Designing a minibinder against an HTH cro/C1-type protein from Novosphingobium

Picture a threonine near the start of a helix, next to a proline, offering a hydroxyl and a backbone for hydrogen bonds and a methyl group for packing. It belongs to our target, an HTH cro/C1-type domain-containing protein from Novosphingobium. The structures and binding effects we discuss all come from computation rather than measurement.

The target sequence is: METAPTRYEALQQVAARFPSQQAMADAFGVSQPTIWRWLNQAKQIPPTFALLAESLTGISRHHLRPDIYPPEIPAAPARFCGVDHTGPLVAFNRGAALRDGASV

Our 90-residue starting binder is: SKKIISEPEKAEFFNKLLLKIAEFVYKNSGNPEFYEILKQSSGKAKDADDVLEIVAKALRKGGVDYKESSYIMTKVHRLLIKLLAELEEQ

In silico complex, binder last:
Amino acid sequence: METAPTRYEALQQVAARFPSQQAMADAFGVSQPTIWRWLNQAKQIPPTFALLAESLTGISRHHLRPDIYPPEIPAAPARFCGVDHTGPLVAFNRGAALRDGASV
Amino acid sequence: SKKIISEPEKAEFFNKLLLKIAEFVYKNSGNPEFYEILKQSSGKAKDADDVLEIVAKALRKGGVDYKESSYIMTKVHRLLIKLLAELEEQ
Repeated sequence: METAPTRYEALQQVAARFPSQQAMADAFGVSQPTIWRWLNQAKQIPPTFALLAESLTGISRHHLRPDIYPPEIPAAPARFCGVDHTGPLVAFNRGAALRDGASV
Repeated sequence: SKKIISEPEKAEFFNKLLLKIAEFVYKNSGNPEFYEILKQSSGKAKDADDVLEIVAKALRKGGVDYKESSYIMTKVHRLLIKLLAELEEQ
């Protein structure tokens, strides 16, 4: 079971909301060959269209371009899940602050 | 709504836009290091996609956490779209 779609899978989900590539092109204000190139060559949506795609289809910008819009709460990245190997991030964590307070 | 811009003029516009975004990021973070990174990239943006990728990369290099980065990029993207729409209408 996949936890989140890849960039390409997210783009395919966007395309699936339109009856044709031409209809998608019309909705995005681009040419149909541009849509074809997104799907067949780039295999991800350009950054400038990520917000529009989300607005038109509900497919998350965080799935379409996680390199531009990093997920706020990633599915399971050990190095980011609210607790960091660095002390300053731990100090910002409410749980870490509570541990310190409880010891006083 | 019928403004035509040559390719060199588009490149100049996007680099000026990157500098405006650098000022916005500086105002919101107070970090001159991000401003200088973005300023040094001003000659490298050739389109709007480059602008977004440059800003996102700078935030990543600056160690800005993912939640803050996504928030800033949303504001930057909306600012970029607004400025592009204004250019096309003028």

That threonine is the target's Thr48, and the binder approaches it with helices 3 and 4. Every replacement is in the binder, and every mutant is built from the running best and compared with it.

We begin in helix 4, changing tyrosine 66 to proline and lysine 67 to arginine. The old side chains rest on the target's Pro70 and Glu72, respectively. Predicted binding is stronger, and this becomes the running best. Pro66 only grazes the target's Pro70 and Pro71, while Arg67 forms a salt bridge with Glu72. That charge pair may help, as may proline's rigidity near the start of a helix.

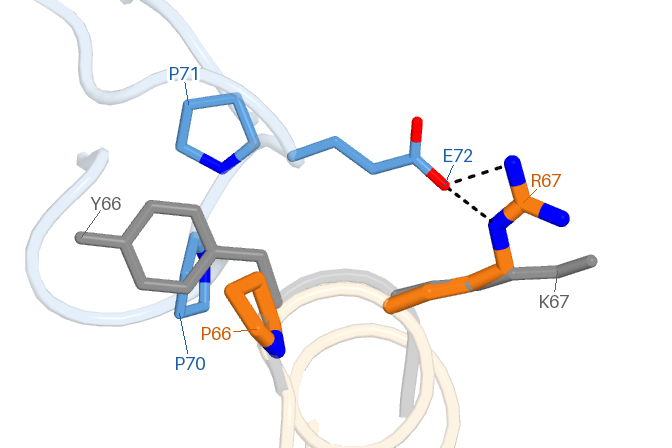
Tyrosine 66 to proline and lysine 67 to arginine near target Pro70, Pro71 and Glu72, with old side chains gray, new ones orange and target residues blue. Only one of the repeated predictions is pictured each time, with dashes for its possible hydrogen bonds; only those that persist from model to model count as bonds in the text.

Next come threonine 74 to serine and leucine 80 to tyrosine, also in helix 4. Thr74 hydrogen-bonds to the target's Arg61, and Leu80 brushes its Thr48. The modelled interaction gets weaker. Both contacts survive, but the binder moves and its His77 loses hydrogen bonds to the target's Tyr69 and Thr48 backbone, a plausible cause.

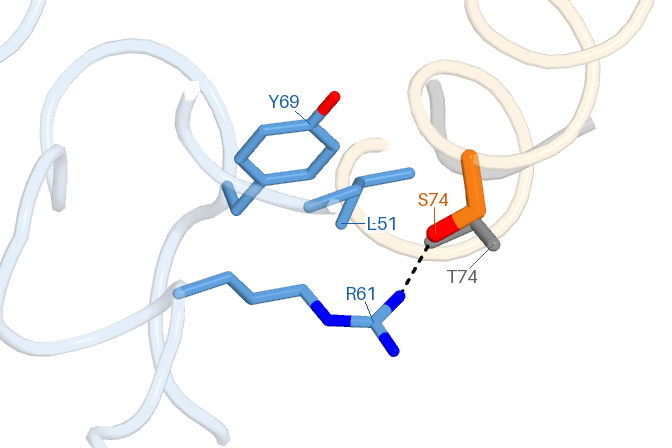
Threonine 74 to serine, with target Leu51, Arg61 and Tyr69.

Now take proline 66 to lysine and serine 70 to lysine. Pro66 skims the target's prolines, while Ser70 lies against its Tyr69 and hydrogen-bonds to its Pro70 backbone. The pair is predicted to destabilize the complex severely. No reliable binding arrangement emerges; perhaps lysine is too long for the serine's niche.

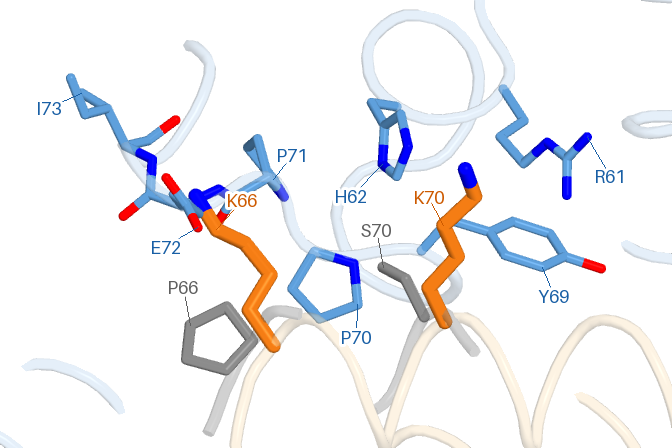
Serine 70 to lysine and proline 66 to lysine, with target Tyr69, Pro70 and Pro71.

This mutant combines alanine 48 to tyrosine, aspartate 49 to arginine, alanine 56 to serine and threonine 74 to arginine. In helix 3, Ala48 grazes the target's Thr48, Asp49 hydrogen-bonds to that threonine's side chain and backbone, and Ala56 meets the target's Ile68. Thr74 bonds to the target's Arg61. Predicted binding is far weaker, and the binder cannot be placed confidently. Bulk around Thr48 and a positive charge facing Arg61 are both suspects.

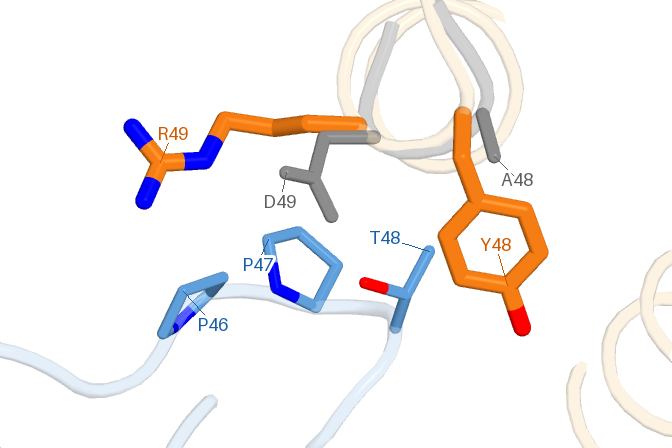
Aspartate 49 to arginine and alanine 48 to tyrosine, with target Pro46, Pro47 and Thr48.

Staying in helix 3, we try aspartate 49 to serine and glutamate 53 to proline. Asp49 holds the target's Thr48; Glu53 touches its Pro47 and Ile68 and pairs with its Arg65. The mutant is inferior by the score. The Thr48 bonds and the salt bridge disappear, as does binder Arg60's bond to the target's Asp67 backbone. Serine may be too short, and proline may distort the helix.

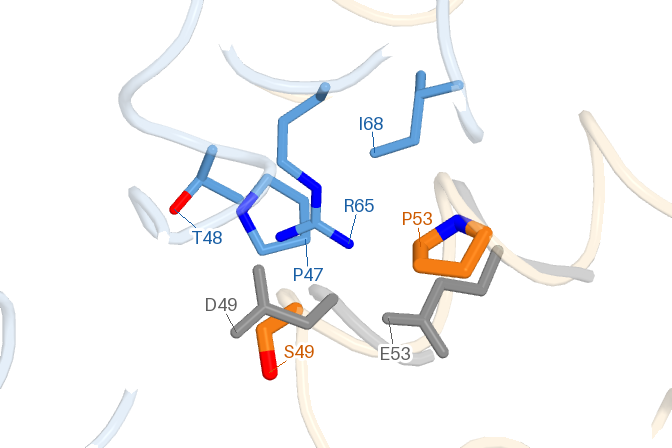
Glutamate 53 to proline and aspartate 49 to serine, with target Pro47, Thr48, Arg65 and Ile68.

Consider serine 42 to alanine, glutamate 53 to isoleucine, glycine 62 to alanine and threonine 74 to tyrosine. Ser42, in a loop, and Gly62, in helix 3, have no lasting target partners; Glu53 and Thr74 engage the target's Arg65 and Arg61. The set is predicted to boost binding, and we carry all four forward. Those polar links give way to packing, with Ile53 against the target's Pro47 and Tyr74 against its Leu51. Burying nonpolar surface may be worth more here, though the alanines could also steady the fold.

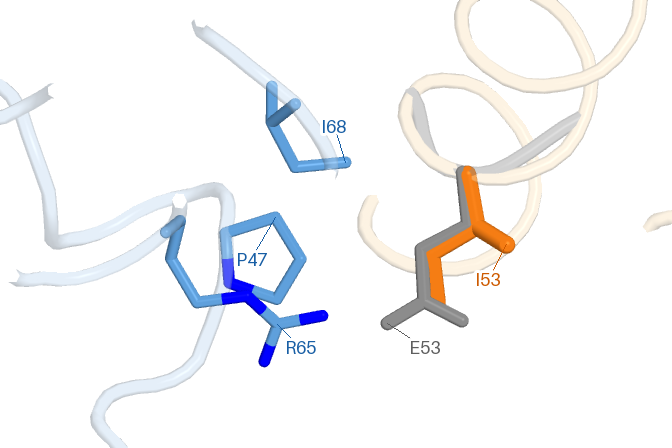
Glutamate 53 to isoleucine, with target Pro47, Arg65 and Ile68.

We then change phenylalanine 24 to asparagine and asparagine 28 to alanine in helix 1, with leucine 80 to methionine and isoleucine 81 to leucine in helix 4. Only Leu80 has a steady partner, lightly touching the target's Thr48. Predicted binding is about the same, so the running best stays. Ala28 reaches the target's Gly95 and Ala97, and binder Leu79 its Val104, but these contacts with the tail seem to add little.

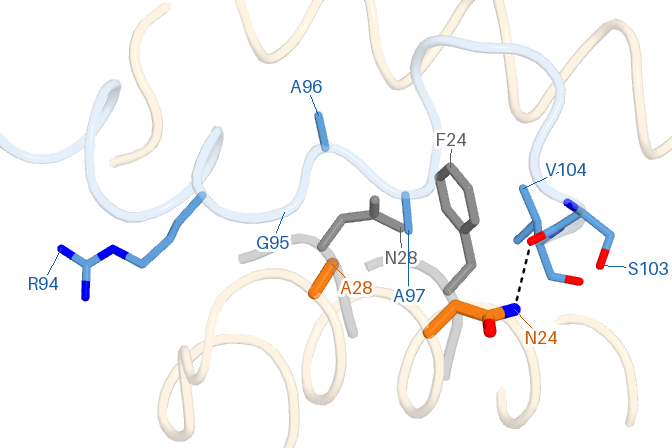
Asparagine 28 to alanine and phenylalanine 24 to asparagine, with target Gly95, Ala97 and Val104.

Here we have aspartate 49 to glycine, leucine 52 to threonine, arginine 67 to tyrosine and histidine 77 to glutamine. Asp49, Leu52 and His77 surround the target's Thr48, while Arg67 now only skims its Glu72 and Ala78. The modelled interaction gets much weaker, leaving no trustworthy structure. Disturbing so much of the threonine's surroundings probably undoes the fit.

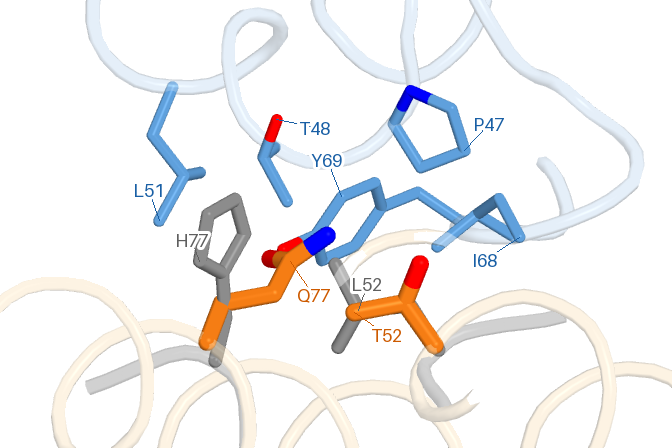
Histidine 77 to glutamine and leucine 52 to threonine, with target Pro47, Thr48, Leu51 and Tyr69.

What about lysine 20 to arginine, in helix 1, and isoleucine 72 to valine, in helix 4? Neither old residue consistently reaches the target. The score hardly moves, and we keep neither. The new side chains also stay clear, as we might expect of conservative replacements outside the interface.

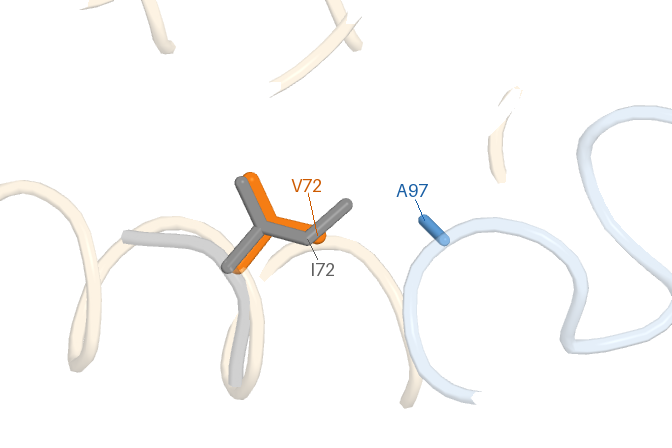
Isoleucine 72 to valine, with target Ala97.

In helix 4, we try tyrosine 71 to phenylalanine and arginine 78 to lysine. Tyr71 has no regular partner, and Arg78 brushes the target's Leu51. Predicted binding holds level. Neither newcomer keeps a contact, suggesting that the light touch matters little.

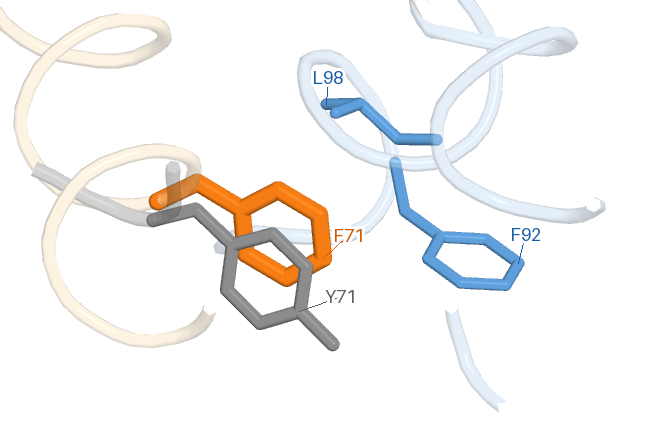
Tyrosine 71 to phenylalanine, with target Phe92 and Leu98.

Another mutant pairs asparagine 28 to serine with arginine 60 to tyrosine. Asn28 stands free of the target, whereas Arg60, in helix 3, hydrogen-bonds to the target's Asp67 backbone. The modelled interaction is essentially unchanged. Ser28 grazes the target's Phe92 and Tyr60 lets go, so that hydrogen bond looks dispensable.

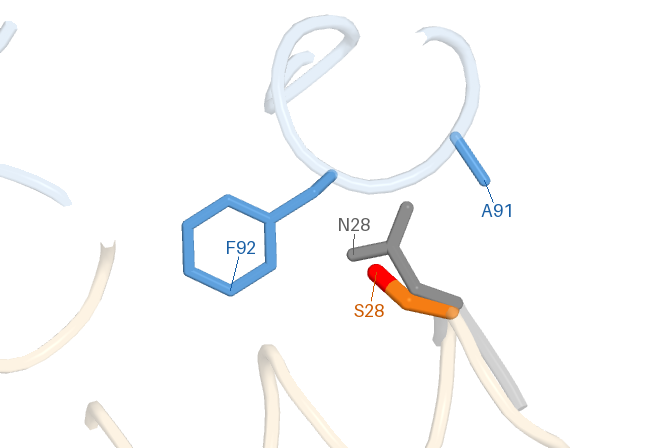
Asparagine 28 to serine, with target Ala91 and Phe92.

Now we combine leucine 52 to aspartate, serine 69 to leucine, lysine 75 to leucine and histidine 77 to asparagine. Leu52 covers the target's Pro47 and Thr48, Ser69 meets its Pro70, His77 bridges its Thr48 and Tyr69, and Lys75 lacks a partner. These replacements are predicted to diminish binding sharply, and no dependable placement is found. Burying a charge at 52 could be costly, as could shortening 77 or enlarging 69.

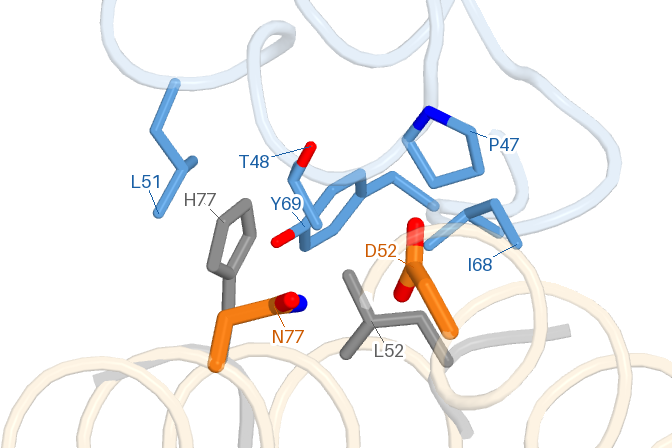
Histidine 77 to asparagine and leucine 52 to aspartate, with target Pro47, Thr48, Leu51 and Tyr69.

Take tyrosine 71 to glutamate and lysine 75 to glutamate, at helix 4 positions with no settled target contact. Predicted binding stays much as it was, and the running best stands. Binder Tyr74 gains contact with the target's Arg61, but the glutamates find no partners, which probably explains why their charge is tolerated.

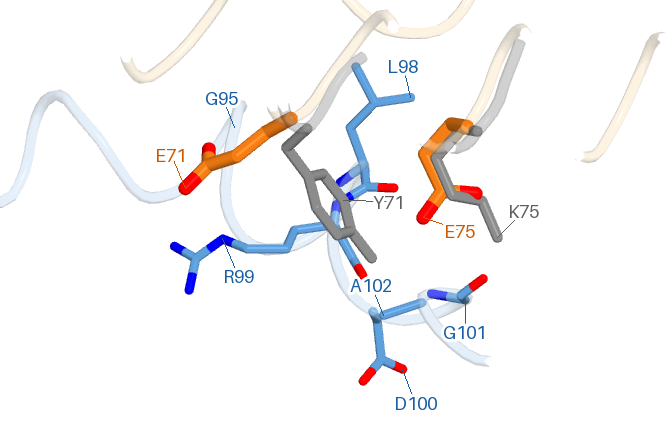
Lysine 75 to glutamate and tyrosine 71 to glutamate, with target Leu98, Arg99 and Asp100.

Back in helix 1, we change leucine 17 to phenylalanine and lysine 20 to arginine, both previously without steady target partners. The pair is predicted to stabilize the complex and joins the running best. Arg20 brushes the target's Phe92, Tyr74 reaches the target's Arg61, and Phe17 stays off the interface. Arg20 and the Tyr74 contact have each appeared before without benefit, so the contacts explain little. Phe17 may act through the binder's own packing.

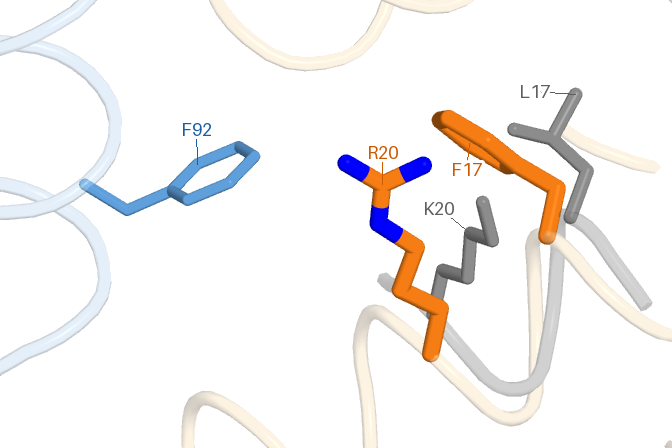
Lysine 20 to arginine and leucine 17 to phenylalanine, with target Phe92.

We turn to leucine 52 to glutamine and proline 66 to arginine. Leu52 lies over the target's Pro47 and Thr48, and Pro66 against its Pro70. Predicted binding is weaker. Gln52 gains a hydrogen bond to Thr48 and Arg66 reaches the target's Glu72, yet Asp49 loses its packing against Thr48, His77 its bond to that residue's backbone, and Tyr74 its contact with Arg61. The new interactions apparently fail to repay a looser fit.

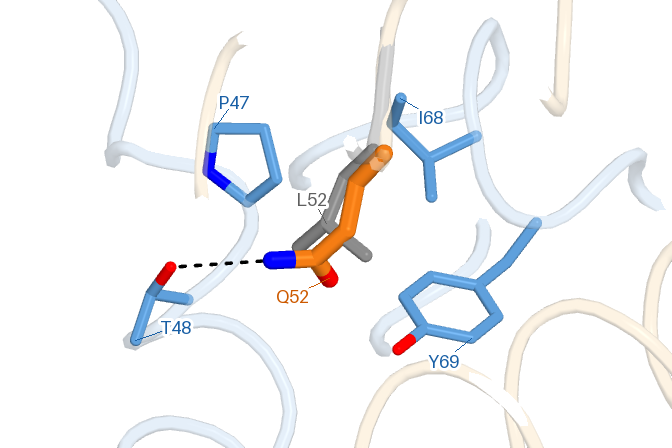
Leucine 52 to glutamine, with target Pro47, Thr48, Ile68 and Tyr69.

Next are glutamate 68 to aspartate and isoleucine 72 to valine, in helix 4. Glu68 forms a salt bridge with the target's Arg79, while Ile72 is unengaged. By the score, it is a tie. The bridge vanishes, as does binder Ser70's packing against the target's Tyr69, while Val72 meets the target's Phe92. The losses may be minor or offset.

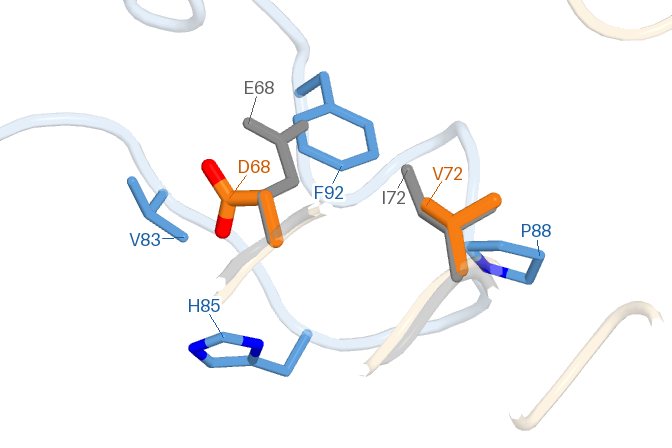
Glutamate 68 to aspartate and isoleucine 72 to valine, with target Pro88 and Phe92.

Consider phenylalanine 24 to leucine, glutamate 68 to arginine, isoleucine 72 to methionine and leucine 79 to tyrosine. Phe24 now nestles against the target's Pro88, Leu89 and Phe92, Glu68 pairs with its Arg79, and the others lack regular partners. The modelled interaction scarcely changes. Leu24 loses that patch, but Arg68 and Met72 reach Phe92, suggesting that this region can be covered in several ways.

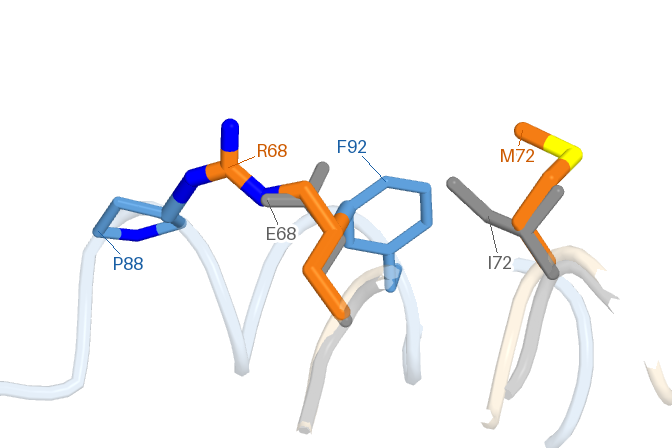
Glutamate 68 to arginine and isoleucine 72 to methionine, with target Pro88 and Phe92.

We also try proline 66 to aspartate and arginine 78 to lysine. Pro66 touches the target's Pro70, and Arg78 skims its Leu51 and Asp100. Predicted binding is comparable, and neither is adopted. Asp66 retains Pro70 and Lys78 leans on Leu51, though binder Ser70 slips off the target's Tyr69. Aspartate, like proline, suits the start of a helix, which may explain the tolerance.

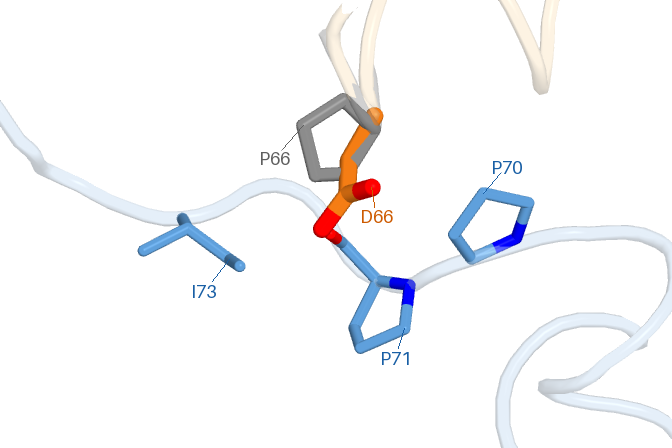
Proline 66 to aspartate, with target Pro70, Pro71 and Ile73.

Now take serine 69 to asparagine and arginine 78 to glutamine. Ser69 sits against the target's Pro70, while Arg78 has its faint contacts with Leu51 and Asp100. The modelled interaction gets dramatically weaker. Asn69 still meets Pro70 and Gln78 touches nothing steadily, but the binder moves, with Pro66 leaving the target's Pro70 and Ser70 leaving its Tyr69. The larger asparagine may wedge the surfaces apart, although the lost charge at 78 could contribute.

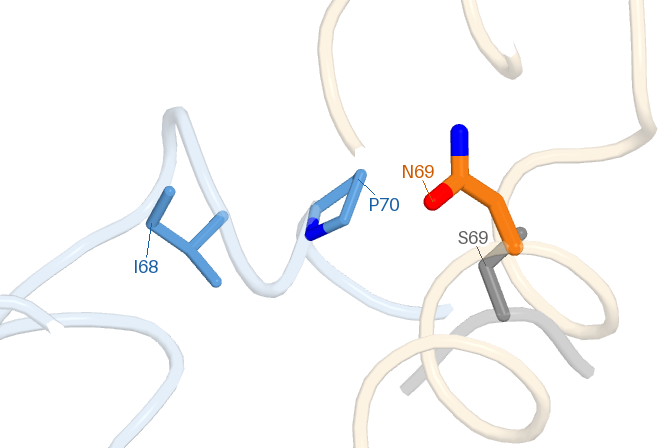
Serine 69 to asparagine, with target Ile68 and Pro70.

The overall best design carries Phe17, Arg20, Ala42, Ile53, Ala62, Pro66, Arg67 and Tyr74. It is far superior to the start by the score, and its interface is modelled with confidence.

Its sequence is: SKKIISEPEKAEFFNKFLLRIAEFVYKNSGNPEFYEILKQSAGKAKDADDVLIIVAKALRKAGVDPRESSYIMYKVHRLLIKLLAELEEQ

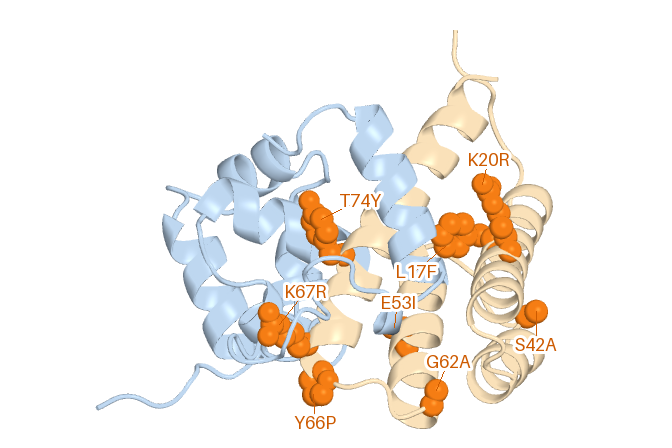
The final complex, with the target pale blue, the binder pale orange and side chains that differ from the start as orange spheres.

So what does this target want? Replacements always came in groups, so individual roles remain inferences. The predictions favor a close fit around the target's Pro47 and Thr48: an aspartate at binder position 49 to hydrogen-bond to the threonine, a nonpolar leucine at 52 to cover both residues, and a histidine at 77 to link the Thr48 backbone with the target's Tyr69. Beside these, they favor isoleucine at 53 against Pro47 and tyrosine at 74 against the target's Leu51 and Arg61.

Along the target's loop from Ile68 to Pro70, the favored binder keeps Ala56 and Met73 for packing, small serines at 69 and 70, and proline or aspartate at 66, followed by arginine. Binder positions 60, 68, 71, 72 and 75 appear more forgiving. The predictions argue against polar side chains at 52, proline at 53, larger residues at 69 or 70, and giving up Asp49 or His77.